Student: What is the starting design, and how does it sit on its target?

Tutor: It is a nanobody against a PqqD family protein from Bacillota. All structures and binding effects here are model predictions, so experiments might show something different.

Student: These are the sequences, each numbered sequentially along its chain rather than by an antibody scheme.

Target: MKLKNEFITYNTDDRQIMVATDTKLFSGLVKSNETAAFIIDCLKEETDEDSIIEKMLQEYDAPREVIAKDVHLVIEKLKGINAIDA

Starting nanobody: QVQLQESGGGLVQPGGSLRLSCAASGSGFIFKEMGWYRQPPGKQREWVATIYGNFLEMYADSVKGRFAISRDNAKNTVYLQMNDLKPEDTAVYYCNAEEDGKVSWGQGTQVTVSS

Predicted complex (target, then binder):
Amino acid sequence: MKLKNEFITYNTDDRQIMVATDTKLFSGLVKSNETAAFIIDCLKEETDEDSIIEKMLQEYDAPREVIAKDVHLVIEKLKGINAIDA
Amino acid sequence: QVQLQESGGGLVQPGGSLRLSCAASGSGFIFKEMGWYRQPPGKQREWVATIYGNFLEMYADSVKGRFAISRDNAKNTVYLQMNDLKPEDTAVYYCNAEEDGKVSWGQGTQVTVSS
């Protein structure tokens, strides 16, 4: 899976902003905290949930179960706005 | 089961601000997904904003940069800060919450933007 090329991100001081360049895909704005931004950044290249979870385990001091839930939630919501190429 | 109660609606002039609140009761757990929809006069209900946990906020194009969704988990409450209000923002605003595929809706609060 990979983030569609039409979805572009910008970082502000405290949030990542994501928009779609094709409003037929998604007409809105996504604001992400640091955790969700890390997951979205991993999706800029071809990947899967397990690979993202492993990268987060190396960068964050948190239980695998917590990380897996967060990864799954972010990916499901991005799929819901047509942001993911399966 | 779960009860959602919106508040904070009213009459405001163009350019004004309102803050909507949605308090959840009847359950002790925190919803991972809460959001706001609105129904303008004579139109279908449309999505406004959603907050997922503390990770993601999503906004419709019509409100981006003007509206901000937030939540207070200690109060089990979600907020919608509405700034730079326009006549086209006139609608009944509904709060919703989702848990395990089950969606709960509030009864709505009227927002009217008119000079």

Which parts meet?

Tutor: Mostly the binder's CDR2, whose Phe55, Glu57 and Tyr59 form backbone hydrogen bonds with the target's Asn33, Lys31 and Leu29, along a strand. The binder's Phe55, Leu56 and Met58 also reach the neighbouring helices. Its Glu57 forms a salt bridge with target Arg15, and Glu33 in CDR1 forms one with target Lys77. Framework residues touch the target's Phe26 to Leu29.

Student: The first step is L56Y with E57I. What happens?

Tutor: The design is predicted to bind much worse. Leu56 nestles against the target's Ser32, Ala36 and Val74, whereas tyrosine leans on Lys77 instead. Ile57 keeps the backbone bond but has no charge to pair with target Arg15. Either loss could be responsible, and the starting design remains the incumbent.

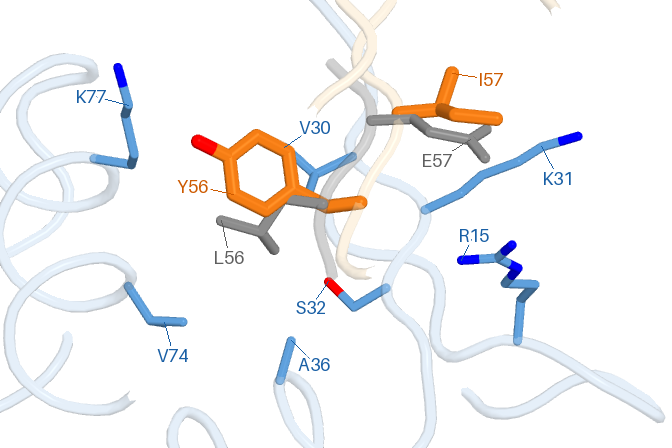
L56Y and E57I near target Arg15, Ser32, Ala36 and Lys77, with old side chains gray, new ones orange and target residues blue. These views use one predicted model apiece and draw its polar contacts as dashes; the description keeps to bonds found in a majority of the models.

Student: What about F55W with Y59S?

Tutor: Predicted binding is greatly reduced. Phe55 rests against the target's Thr35, Asp70 and Leu73; the larger tryptophan keeps Leu73 but trades the others for Ala36 and Val74. Ser59 holds the backbone bond yet loses the tyrosine's contact with target Lys31, probably because it is too short.

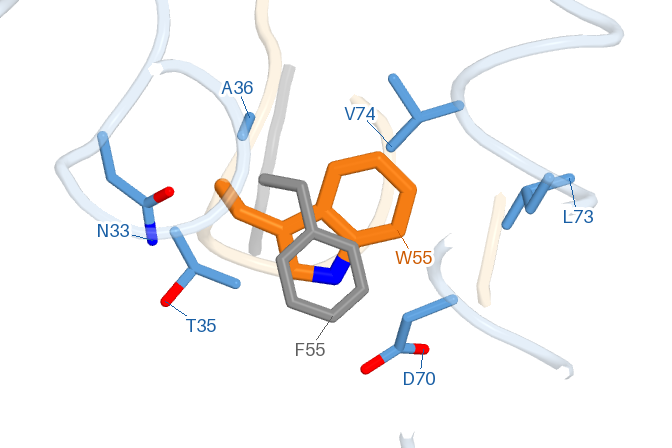
F55W beside target Thr35, Ala36, Asp70, Leu73 and Val74.

Student: And E33Y together with F55N?

Tutor: This pair is also predicted to bind far worse. Tyr33 touches and hydrogen-bonds to target Lys77, but the salt bridge is gone. Asn55 turns to the target's Asn33 and gives up the helix contacts. The new hydrogen bonds apparently cannot make up for the lost charge pairing and packing.

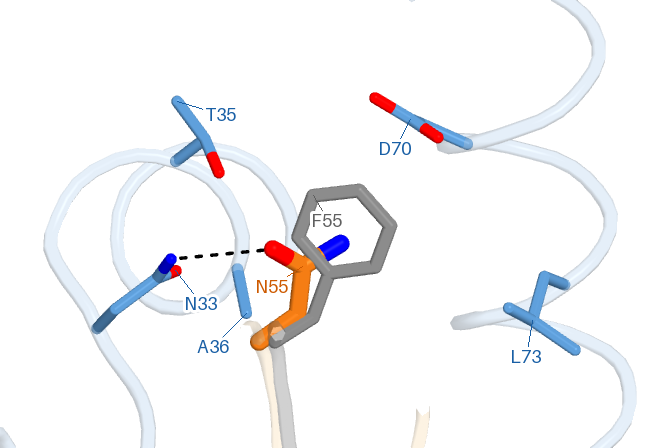
F55N with target Asn33, Thr35, Asp70 and Leu73.

Student: Next come Y52F, N54Y, F55V and M58I, all in CDR2.

Tutor: Predicted binding falls sharply. Positions 52 and 54 keep their contacts, but Val55 retreats from the helices to target Asn33. Ile58 keeps target Val30 and gains Phe26 while losing Lys77 and Ile81, and the binder's Trp47 leaves Phe26. Valine and isoleucine branch close to the backbone, which may limit their reach here.

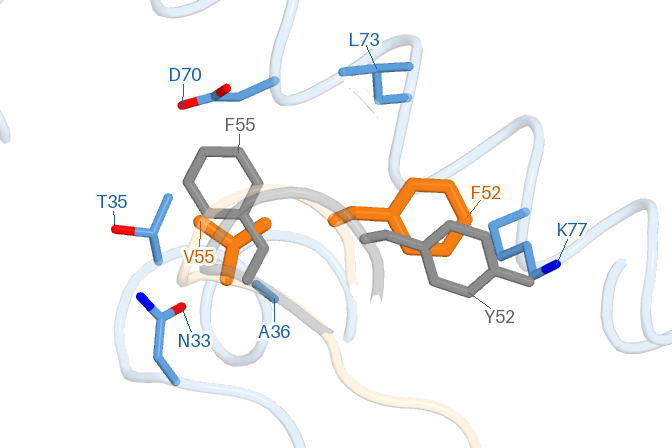
F55V and Y52F near target Asn33, Asp70, Leu73 and Lys77.

Student: How does Y52E with F55Q fare?

Tutor: Predicted binding is essentially unchanged, so the incumbent stays. Glu52 only grazes target Lys77, which the tyrosine lay against. Gln55, however, reaches the target's Asp70 and Val74 and hydrogen-bonds to the Asp70 backbone. This suggests that position 55 can do without a ring if it still reaches that helix.

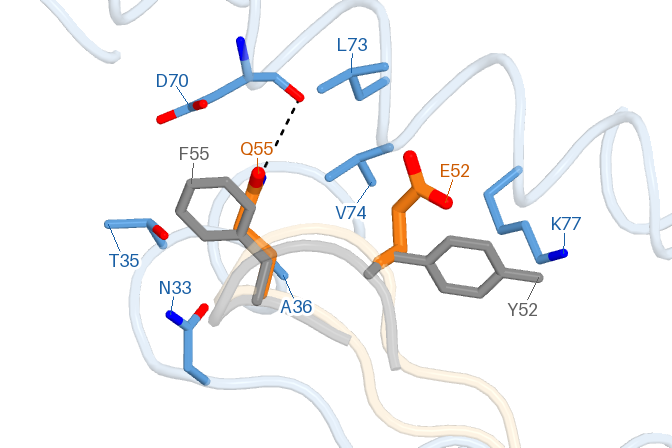
F55Q and Y52E among target Asp70, Leu73, Val74 and Lys77.

Student: What follows from F55V with L56S?

Tutor: A large drop in predicted binding. Val55 retains only its backbone bond to target Asn33, and Ser56 scarcely brushes the surface that leucine covered. Shrinking both neighbours probably leaves the hydrophobic patch around target Ala36 and Val74 poorly filled.

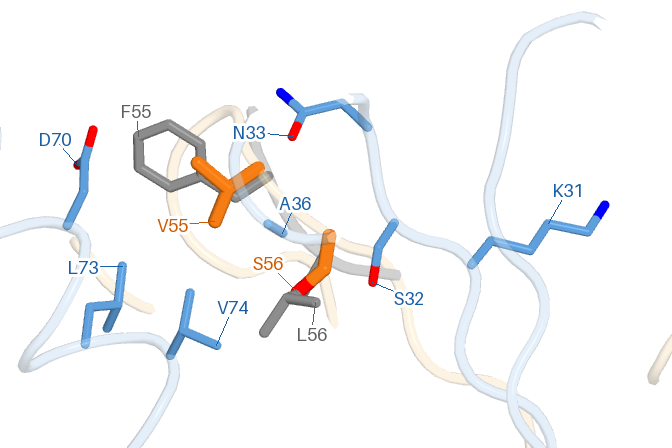
F55V and L56S facing target Ser32, Asn33, Ala36 and Val74.

Student: Suppose L56Y is paired with Y59M.

Tutor: That design is predicted to bind worse. Tyr56 again swaps the target's Ser32, Ala36 and Val74 for Lys77, and Met59 loses the contact with target Lys31. The decline is smaller than in the first step, which hints that Glu57 is valuable, although the partner mutations differ.

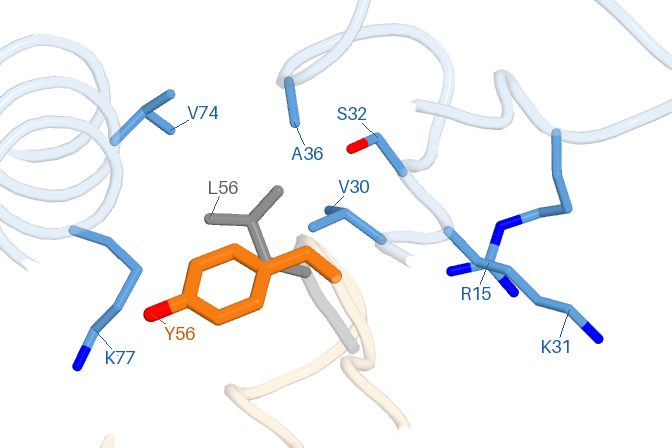
L56Y near target Ser32, Ala36, Val74 and Lys77.

Student: What do N54S and Y59A do?

Tutor: They leave predicted binding much reduced. The hydrogen bonds to target Asn33 and Leu29 survive, and the visible loss is Tyr59's contact with target Lys31. An aromatic ring makes a good surface for a lysine's long carbon chain, so that may be the cost, though N54S could contribute.

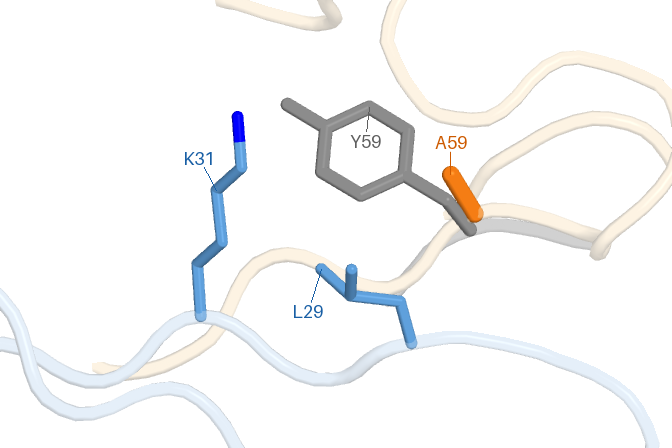
Y59A beside target Leu29 and Lys31.

Student: Now Y52N with N54D?

Tutor: This design is predicted to bind better, and it becomes the incumbent. Asn52 touches target Leu73 as well as Lys77, while Asp54 keeps the backbone bond to target Asn33. In CDR1, the binder's Lys32 now meets Leu73 and its Glu33 lies against Lys77. A smaller residue at 52 may let that loop settle closer, but neither mutation can be credited alone.

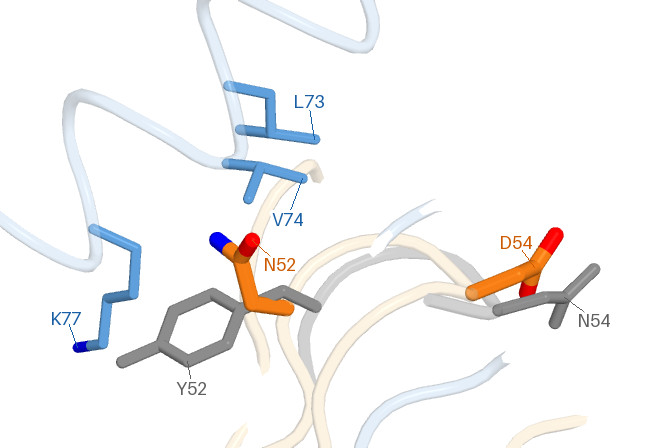
Y52N and N54D near target Leu73, Val74 and Lys77.

Student: From that incumbent, what about E57N with Y59M?

Tutor: Predicted binding is far weaker. The backbone bonds persist, but neutral Asn57 loses the salt bridge to target Arg15, and Met59 leaves target Lys31. The binder's Asp61 gains contacts with target Ser27 and Gly28, seemingly to little avail. Backbone pairing along this strand appears to need side-chain support.

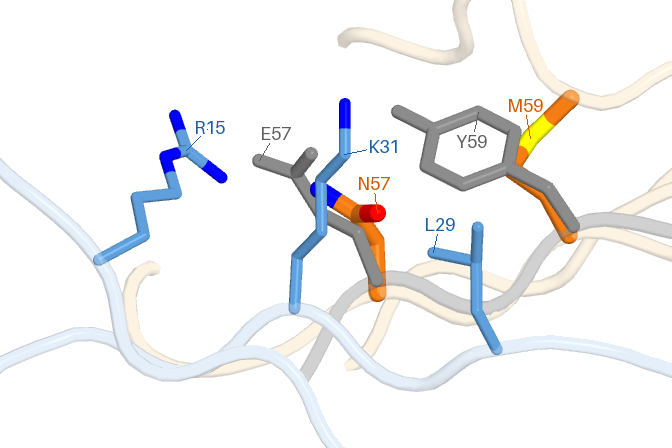
E57N and Y59M with target Arg15, Leu29 and Lys31.

Student: And combining E33Y with M58I?

Tutor: The result is predicted to bind much worse. Tyr33 touches target Lys77 without a salt bridge. Ile58 keeps target Val30 and Lys77, but again gains Phe26 at the expense of Ile81. Both mutations appeared in earlier large declines, so either may be at fault.

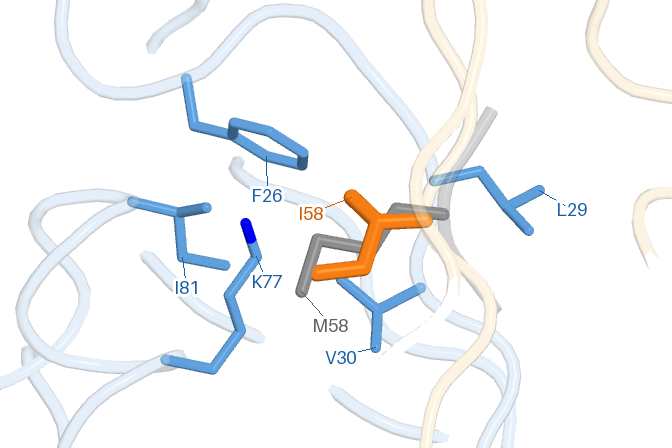
M58I among target Phe26, Val30, Lys77 and Ile81.

Student: The next step makes E33Q, G53N, D54I and F55Y.

Tutor: Predicted binding is heavily reduced. Gln33 offers target Lys77 only a hydrogen bond, and Asn53 makes little contact. Ile54 moves onto the target's Asp70 and Val74, while Tyr55 is left almost out of contact. Both lose their backbone bonds to target Asn33, which suggests the loop tip has rearranged.

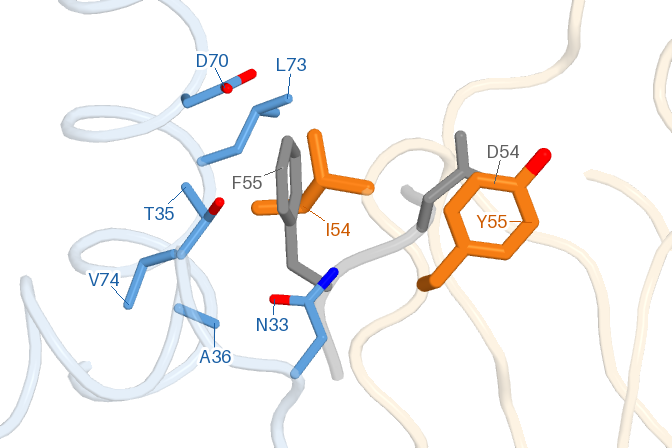
F55Y and D54I near target Asn33, Asp70 and Val74.

Student: What about F29G, E33D, G53L and F55L?

Tutor: Predicted binding is improved, and all four carry forward in a new incumbent. Asp33 preserves the salt bridge to target Lys77. Leu53 lies against target Leu73, which glycine hardly reached, and Leu55 keeps the backbone bond along with target Thr35, Asp70 and Val74. The two leucines plausibly share the surface that phenylalanine covered. Binder position 29 has no steady contact before or after, so its role is unexplained.

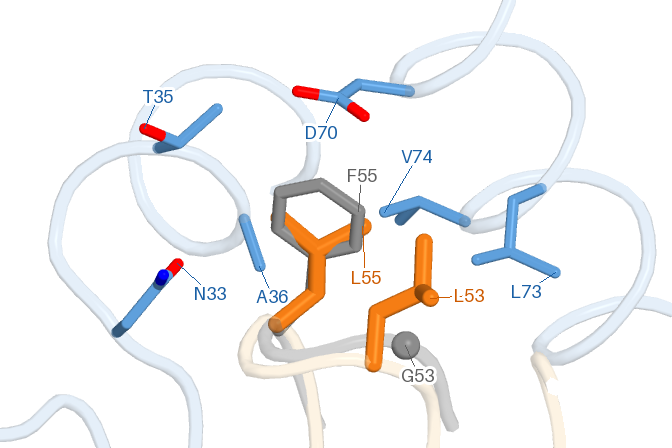
F55L and G53L beside target Thr35, Asp70, Leu73 and Val74.

Student: Then L53F with D54Y?

Tutor: That version is predicted to bind far worse. Phe53 keeps target Leu73 and adds Lys69, and Tyr54 keeps the bond to target Asn33, so the contacts do not explain it. Bulky rings may strain this turn, or the lost negative charge may matter.

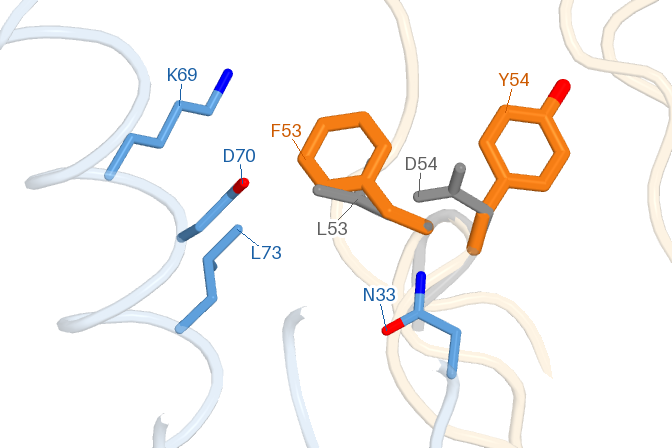
L53F and D54Y near target Asn33, Lys69, Asp70 and Leu73.

Student: How about N52L with M58L?

Tutor: The pair is predicted to bind better and takes over as the incumbent. Leu52 touches target Leu73 and Lys77, where asparagine had been touching only Lys77. The binder's Lys32 returns to Leu73 as its Leu53 withdraws. Leu58 keeps methionine's contacts with target Val30, Lys77 and Ile81, unlike isoleucine. Both leucines plausibly suit these nonpolar surfaces, though their effects cannot be separated.

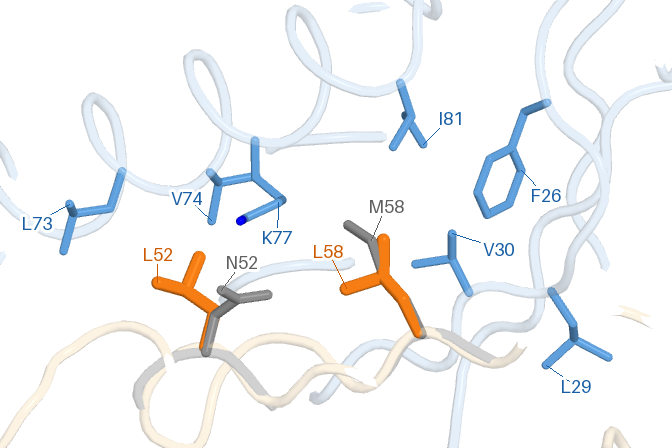
M58L and N52L with target Val30, Leu73, Lys77 and Ile81.

Student: What happens with L52Y and L56F?

Tutor: Predicted binding stays about the same, and the incumbent is kept. Tyr52 adds a hydrogen bond to the backbone of target Leu73. Phe56 retains leucine's contacts and extends to target Val30, Ile40, Val74 and Leu78, while the binder's Lys32 forms a salt bridge with target Glu76. Binder Leu55 loses target Asp70, which may offset some of this. Position 56 can apparently hold a ring, so tyrosine's earlier trouble may lie in its hydroxyl.

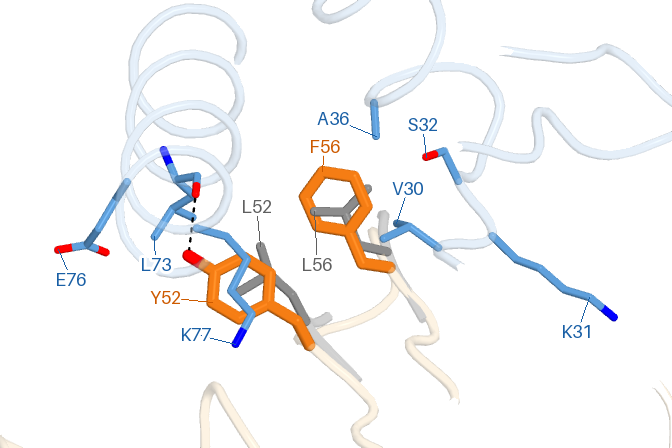
L56F and L52Y among target Val30, Ala36, Leu73, Glu76 and Lys77.

Student: And L53W with L55I?

Tutor: Predicted binding is greatly reduced. Trp53 finds no stable contact, where leucine at least brushed the helix. Ile55 keeps target Val74 and touches Asn33, but loses Thr35, Ala36 and Asp70. As with valine, branching near the backbone may give the wrong shape for this spot.

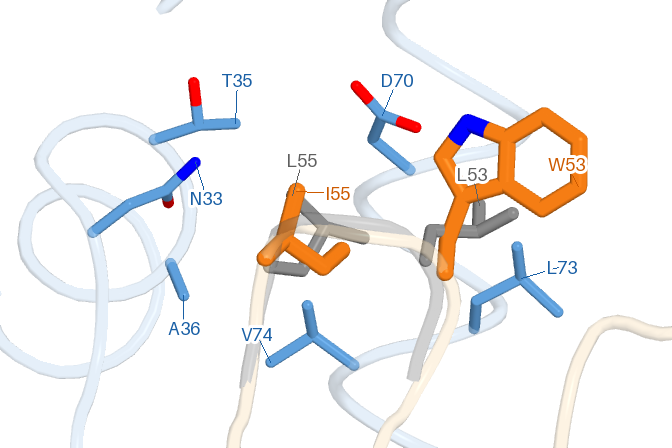
L55I and L53W near target Asn33, Thr35, Ala36, Asp70 and Val74.

Student: Which design comes out best overall?

Tutor: The incumbent from the N52L and M58L step. It is predicted to bind far better than the start, with a confidently modelled interface, and differs by F29G, E33D, Y52L, G53L, N54D, F55L and M58L.

Final nanobody: QVQLQESGGGLVQPGGSLRLSCAASGSGGIFKDMGWYRQPPGKQREWVATILLDLLELYADSVKGRFAISRDNAKNTVYLQMNDLKPEDTAVYYCNAEEDGKVSWGQGTQVTVSS

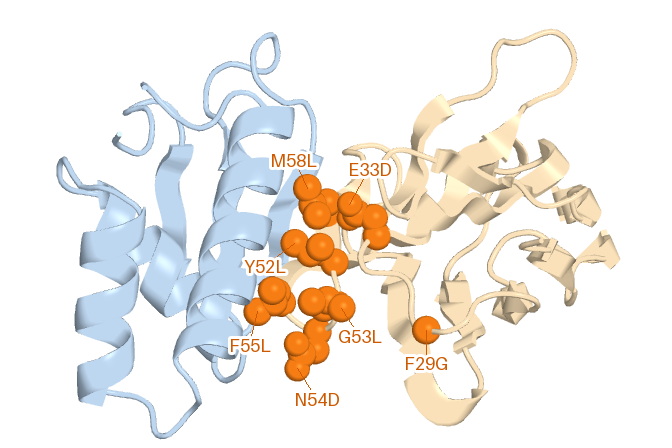
The whole final complex, with the target pale blue, the binder pale orange and side chains that differ from the start as orange spheres.

Student: So what does this target want from a binder?

Tutor: The predictions favor a CDR2 whose backbone pairs with the target's Leu29, Lys31 and Asn33, supported by Tyr59 against target Lys31. They favor acidic side chains at binder positions 33 and 57, facing target Lys77 and Arg15. Leucines at 52, 55, 56 and 58 suit the surface formed by the target's Val30, Ala36, Leu73, Val74, Lys77 and Ile81, with 55 also reaching Asp70. Glutamine at 55 and phenylalanine at 56 appear tolerated, and Asp54 accompanies a gain.

Because mutations come in groups, the warnings are inferences too. The predictions argue against neutralizing position 33 or 57, replacing Tyr59 with a non-aromatic residue, or putting tyrosine or serine at 56. They also disfavor large rings at 53 and 54, isoleucine at 58, and side chains at 55 that fit the helices differently, such as valine, isoleucine, asparagine, tyrosine or tryptophan.